The starting design is a 64-residue minibinder, two helices joined by a loop, set against a rhodanese domain-containing protein from Obtectomera, possibly a single domain of it.

Target sequence: MSILRTIIRKYSKMADPARVVKFYDMLKYIHEPTKVIIDVRNPDEFKEGNIPTSKNIPVGVIREALSMTEEVFKKTYLNEKPLESAEIIFYCKSGKRATVALEHALELGYSKSKVYIGSYDDWSTH

Starting binder: QTLRERKLRTLNAQFNELRQEIQEFVAEQRAKRGPDDEDEEAFREYIAMMRGLFALARAIVALQ

In silico complex, binder last:
């Protein structure tokens, strides 16, 4: 019990509090078409279980994926590239990779981006 | 226009083939994965394959 809460506490301190999303926010967001939820874990992690409506773009390629033109992104992922005005919520296993992805997104102009700390570990225990 | 169309057909075939190889690679990693650790080399190989896919996508879009 305390290990997960310790991890959440640790990584929540590394992110701007205004950009930290909680479990109950995620419960609402999976029903909101304007929210873009991105799982930055490895593909095998994603296939074993993921948050509804999320798309998998591993952290190792997130900067390249978000730097693509809309046409290249659509060819690669068969999905529309998020608009710069989009509210993107990143998650991973526990929060570390998602915080790195958040920093990349902010540098690329996705100024509404946020991070779900606790991530799939937190989601899967609820 | 025939040369361009042939090049696009070749690039799209390569793109589709690489996408299939990536899918098979991910499935193989799940089947071979040990009880505790993700193979770091397997993750790096996945990233390299995806970068190849990005390059093919860029080439295709540039010729369209």
């Amino acid at each position: 019990m305390s290990i997960l809460r310790t991890i959440i506490r640790k990584y929540s301190k590394m992110a701007d509090p205004a950009r930290v999303v909680k479990f109950y926010d995620m419960l609402k967001y999976i029903h909101e078409p304007t929210k873009v939820i991105i799982d930055v874990r490895n593909p095998d992690e994603f296939k074993e279980g993921n948050i509804p409506t999320s798309k998998n773009i591993p952290v190792g390629v997130i900067r390249e994926a978000l730097s693509m033109t809309e046409e290249v992104f659509k060819k690669t992922y068969l999905n529309e590239k998020p608009l710069e005005s989009a509210e993107i919520i990143f998650y991973c296993k526990s929060g570390k990779r998602a915080t790195v992805a958040l920093e990349h997104a902010l540098e690329l102009g996705y100024s509404k981006s946020k991070v779900y700390i606790g991530s799939y570990d937190d989601w899967s225990t609820h | 226009q025939t040369l361009r169309e042939r090049k696009l057909r070749t690039l799209n075939a390569q793109f589709n083939e690489l996408r299939q190889e990536i899918q098979e690679f991910v499935a193989e990693q799940r089947a071979k994965r040990g009880p505790d650790d993700e193979d770091e080399e397997a993750f790096r190989e996945y990233i390299a394959m995806m970068r190849g896919l990005f390059a093919l996508a860029r080439a295709i879009v540039a010729l369209q």

On the binder's first helix, N12 and F15 meet target K75, V26 rests on target P43, and R30 lies against target D44. From the loop, binder R33 forms salt bridges with target D44 and E48. The second helix runs from target N42, past P58, G60 and V61, to E64, V72 and K75. All structures and outcomes here come from computer prediction, and none has been measured.

Problem: What does the swap R30V do in the binder's first helix?

Solution: It is predicted to be very harmful. Arginine lay against target D44, and with valine there is no reliable binding pose. A short, uncharged side chain probably suits this acidic patch poorly.

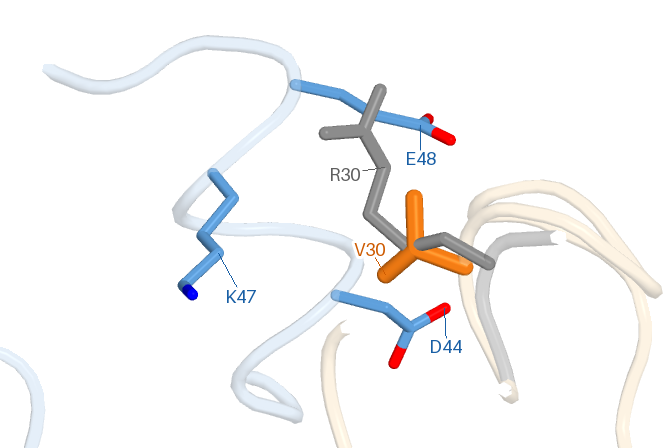
R30V laid onto the earlier pose near target D44, K47 and E48, with the old side chain gray, the new one orange and target residues blue. Throughout, dashed lines are the polar contacts of just the one model drawn; some don't hold up in repeat predictions, and the text doesn't count them.

Problem: How does N16D, also in the first helix, fare?

Solution: The prediction is that it does great harm. Binder N16 had no steady contact with the target, yet the variant fails to dock convincingly. The swap adds a negative charge, but the contacts do not explain the result.

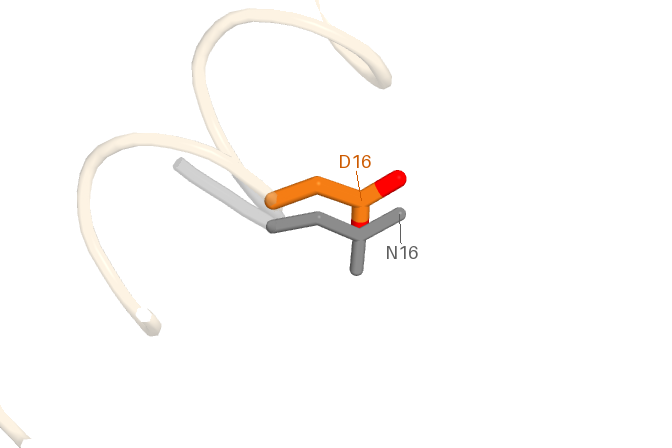
N16D, with no target residue close enough to draw.

Problem: What comes of combining F15H+R19K+R30M+R58N?

Solution: Together they are predicted to be strongly harmful, and the pose becomes uncertain. Binder F15 had rested on target K75, R19 had grazed target K75 and L78, and R30 and R58 had met target D44 and V72 respectively. Losing the charge at position 30 again may matter, but no single swap can be blamed.

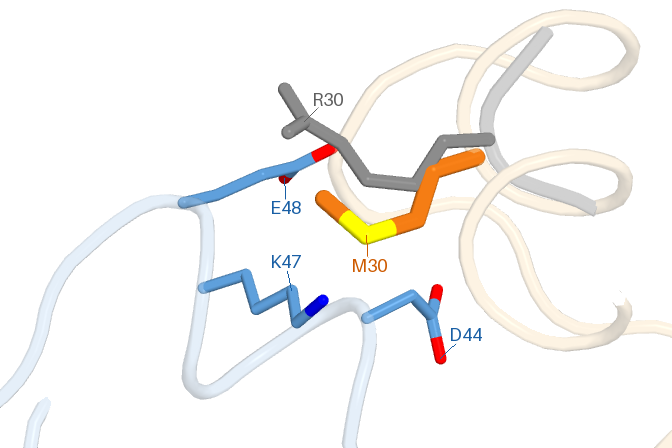
R30M laid onto the earlier pose beside target D44, K47 and E48.

Problem: Does I47M, in the second helix, change the outlook?

Solution: Yes, it is predicted to be very harmful. Binder I47 sat against G60 and V61 in a target loop, and the methionine variant has no dependable pose. This spot may favor a compact, branched side chain over a long, flexible one.

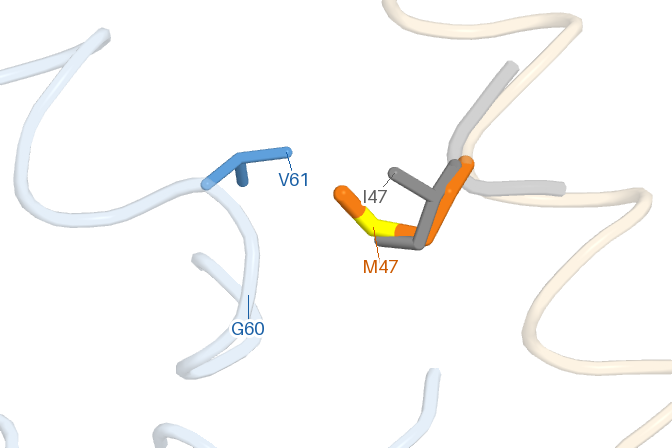
I47M beside target G60 and V61.

Problem: What about M50E+F54L+A57L+R58Y, all in the second helix?

Solution: Severe harm is predicted, with no trustworthy pose. Binder M50 had touched target Y77, and F54 had covered target V61, E64, M68 and T76. Binder A57 and R58 had met target K75 and V72. Putting glutamate into a largely nonpolar contact could be costly, though its effect cannot be separated from the rest.

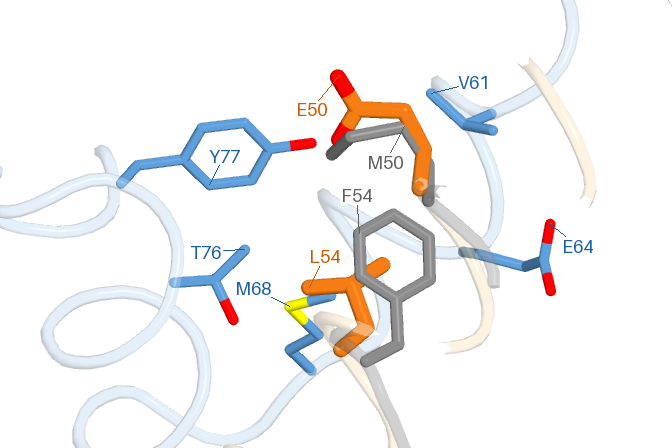
F54L and M50E laid onto the earlier pose near target V61, E64, M68, T76 and Y77.

Problem: How does F43H, early in the second helix, compare with the starting design?

Solution: It is predicted to be helpful. Phenylalanine simply leaned on target N42, while histidine keeps that contact and adds a hydrogen bond to it. A ring with polar nitrogens seems a better partner for the asparagine's amide. This variant becomes the best design so far.

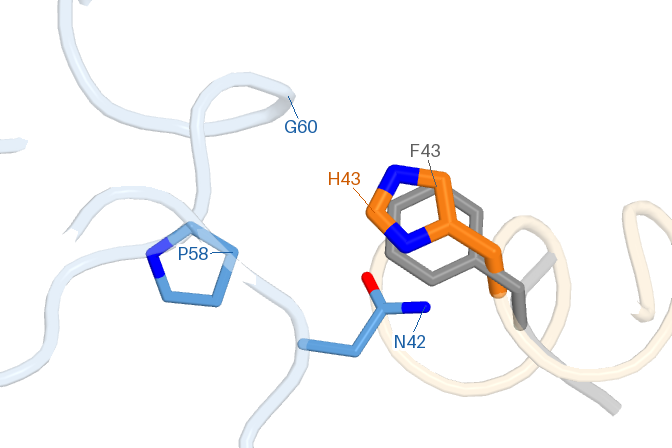
F43H with target N42, P58 and G60.

Problem: With H43 in the binder, what does F54A do?

Solution: This swap is predicted to be highly harmful. The phenylalanine spanned target V61, E64, M68, T76 and Y77, and the alanine variant cannot be placed with confidence. At this stage the design appears to depend on that broad contact, so F54 stays.

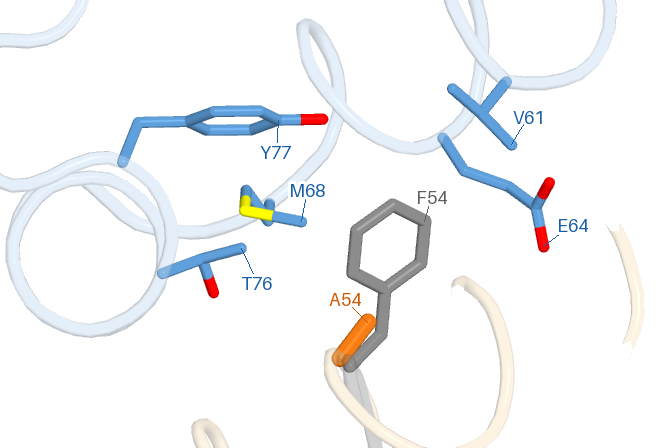
F54A laid onto the earlier pose facing target V61, E64, M68, T76 and Y77.

Problem: What follows from E45Q in the binder's second helix?

Solution: It is predicted to be very harmful. Binder E45 had no consistent partner on the target, but removing its charge leaves the pose in doubt. The contacts offer no explanation.

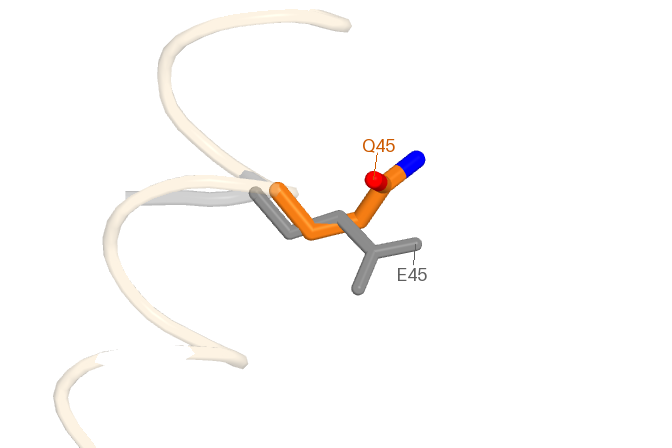
E45Q laid onto the earlier pose, with no target residue near enough to show.

Problem: How does the design respond to E38Y in its loop?

Solution: The swap is predicted to be very helpful. Glutamate made no lasting contact, whereas tyrosine lies against target N42 and R97. Its flat ring plausibly anchors the loop against the flat amide and guanidinium groups.

Elsewhere, binder R30 gains a salt bridge to target E48, the backbone of binder D39 hydrogen-bonds to target N42, and binder H43 reaches target P58. Binder Y46 and M50 lose touch with target P58 and Y77 respectively. The best design so far now carries F43H+E38Y.

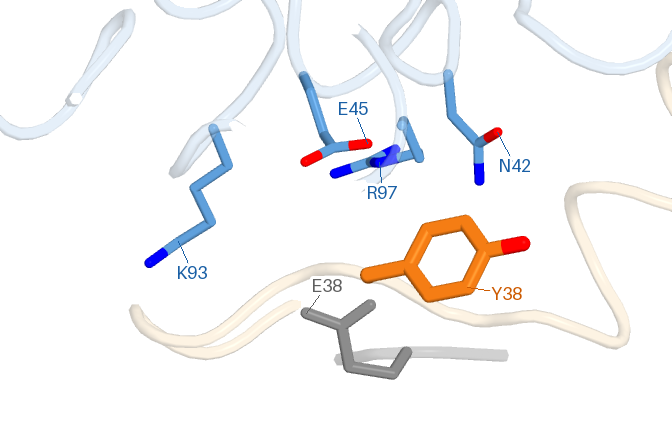
E38Y among target N42, E45, K93 and R97.

Problem: What is the effect of E28A in the first helix?

Solution: It is predicted to do considerable harm. Neither side chain touches the target steadily, but other contacts shift. Binder Y38 leaves target R97, binder Q29 leaves target D44, and the backbone bond from binder D39 to target N42 disappears. New contacts from binder D36 to target K93 and binder Y46 to target P58 apparently fail to compensate. The harm may come indirectly, through the loop, and E28 is retained.

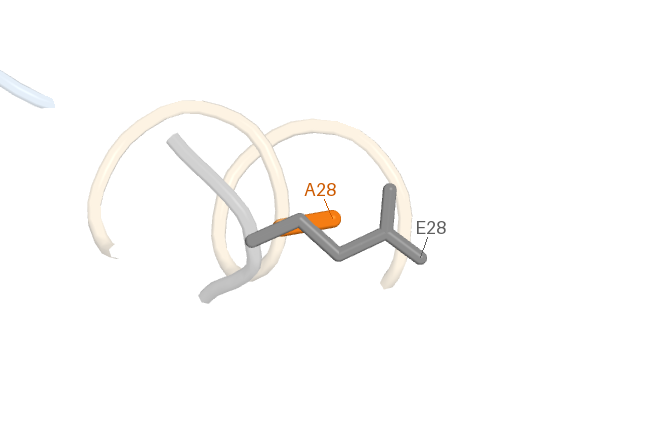
E28A, with no target residue within drawing range.

Problem: What happens with Y38R in the loop?

Solution: The prediction marks it as strongly harmful. Tyrosine's contacts with target N42 and R97 give way to an unreliable pose. Arginine removes the ring and may be repelled by target R97. Since glutamate also did worse than tyrosine, the ring seems more useful here than either charge.

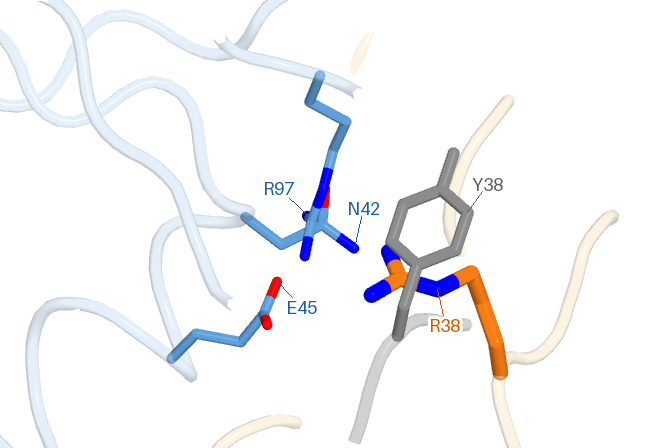
Y38R laid onto the earlier pose near target N42, E45 and R97.

Problem: Does R58K, late in the second helix, matter?

Solution: It is predicted to be harmless, leaving the outcome about the same. Both side chains rest on target V72, probably through their hydrocarbon stems, and binder M50 regains target Y77. With no clear gain, the swap is not kept.

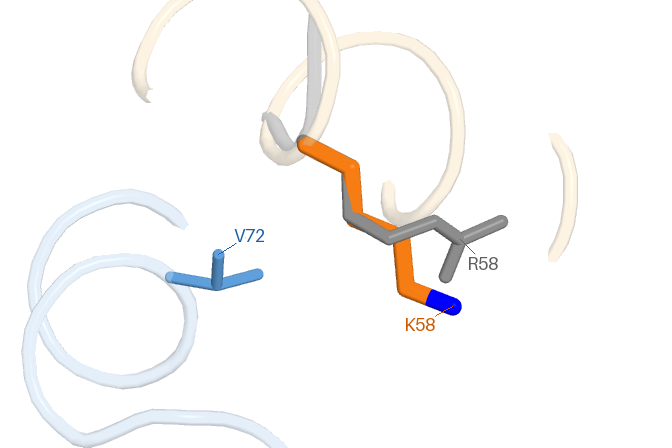
R58K beside target V72.

Problem: How does A27D+I47V+F54A+Q64R fare against the best design so far?

Solution: The set is predicted to be helpful and is carried forward. Binder position 64, previously without a steady contact, now forms a salt bridge to target E71, and binder D27 comes just within reach of target K47. Binder V47 keeps isoleucine's contacts with target G60 and V61, consistent with a preference for branching. Binder A54 only brushes target M68, V72 and T76, giving up the ring's broad contact.

Binder R19 also settles on target L78 and binder D37 forms a salt bridge with target K93, while binder M50 leaves target V61. F54A alone was very harmful in an earlier design, so the companion swaps or the intervening E38Y may make the ring dispensable. No one swap can take the credit.

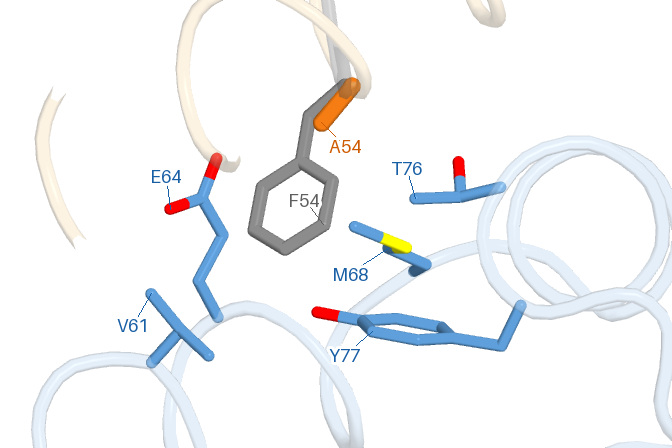
F54A facing target V61, E64, M68, T76 and Y77.

Problem: What does R33K do in the loop?

Solution: It is predicted to be harmless, though no improvement. Arginine formed a salt bridge with target D44 and lay against target E48, while lysine only skims target D44 and E45. Binder D37 also loses target K93. These links seem inessential here, but R33 stays.

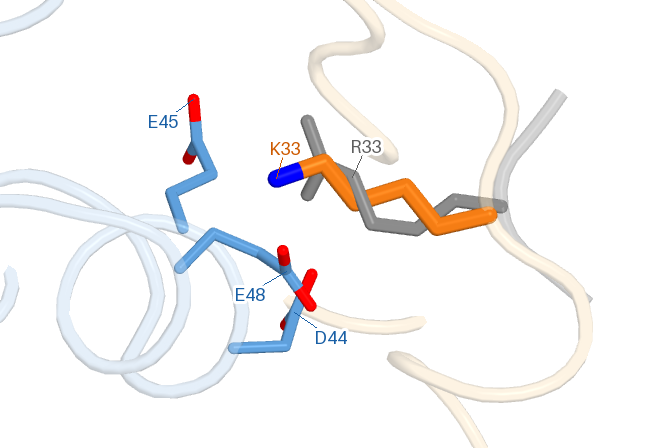
R33K near target D44, E45 and E48.

Problem: And V61L, near the end of the binder's second helix?

Solution: The predicted effect is neutral. Leucine keeps valine's contacts with target E71 and V72 and extends to target K75, while binder M50 regains target V61. However, binder N12 loses its hydrogen bond to target K75, and binder D37 parts from target K93. Gains and losses may cancel, and the swap is not adopted.

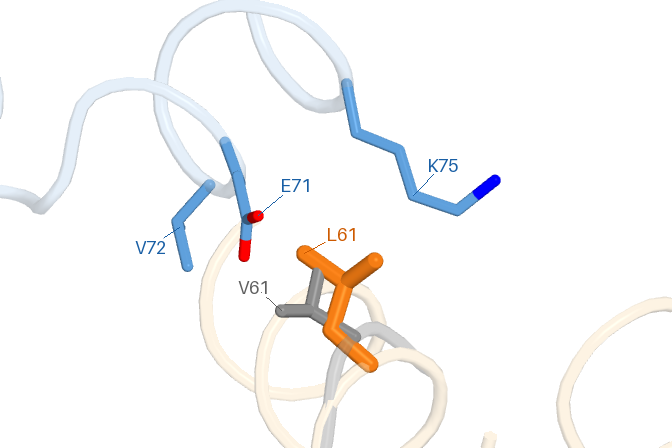
V61L with target E71, V72 and K75.

Problem: What results from H43Y in the second helix?

Solution: This one is predicted to be harmful. Histidine hydrogen-bonded to target N42 and the backbone of target G60, and touched target P58 and V59. Tyrosine rests on target V59 and G60 with neither bond. Binder D27 gains a salt bridge to target K47 and binder R30 packs against target E48, but binder D37 loses packing with target K93. Like phenylalanine, tyrosine lacks the ring nitrogens that seem to suit this site, so H43 stays.

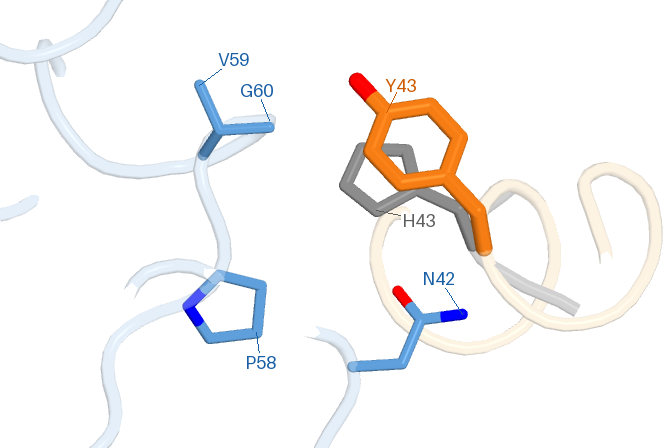
H43Y beside target N42, P58, V59 and G60.

The best design overall carries A27D+E38Y+F43H+I47V+F54A+Q64R. It is predicted to be far better than the start, with a confidently modelled interface.

Final binder: QTLRERKLRTLNAQFNELRQEIQEFVDEQRAKRGPDDYDEEAHREYVAMMRGLAALARAIVALR

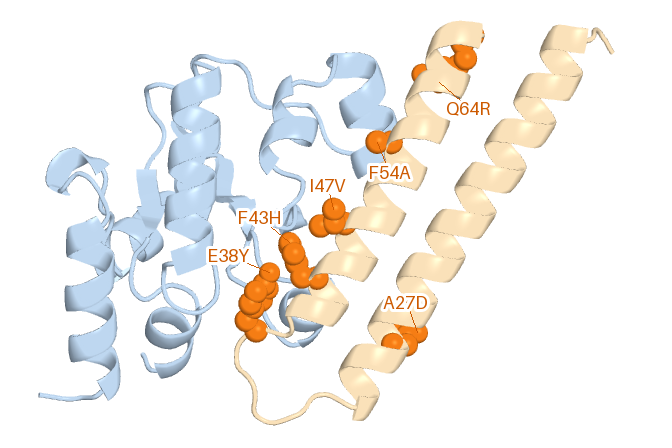
The final complex, with the target pale blue, the binder pale orange and the side chains changed from the start as orange spheres.

Against this target, the predictions favor a binder that surrounds target N42, with tyrosine at binder position 38 reaching target R97 and histidine at 43 supplying hydrogen bonds. They favor arginine at binder 30 facing target D44 and E48, and a compact, branched side chain at binder 47 against target G60 and V61. Binder 33 and 58 accept arginine or lysine, and binder 61 accepts valine or leucine. Salt bridges from binder R51 and R64 to target E64 and E71 also appear in the best design, though neither is tested alone.

The predictions argue against valine at binder 30, a charged residue at 38, phenylalanine or tyrosine at 43, and methionine at 47. Alanine at binder 54 is tolerated only alongside other changes. They also disfavor N16D, E28A and E45Q, so a binder residue with no steady target contact is not necessarily free to change.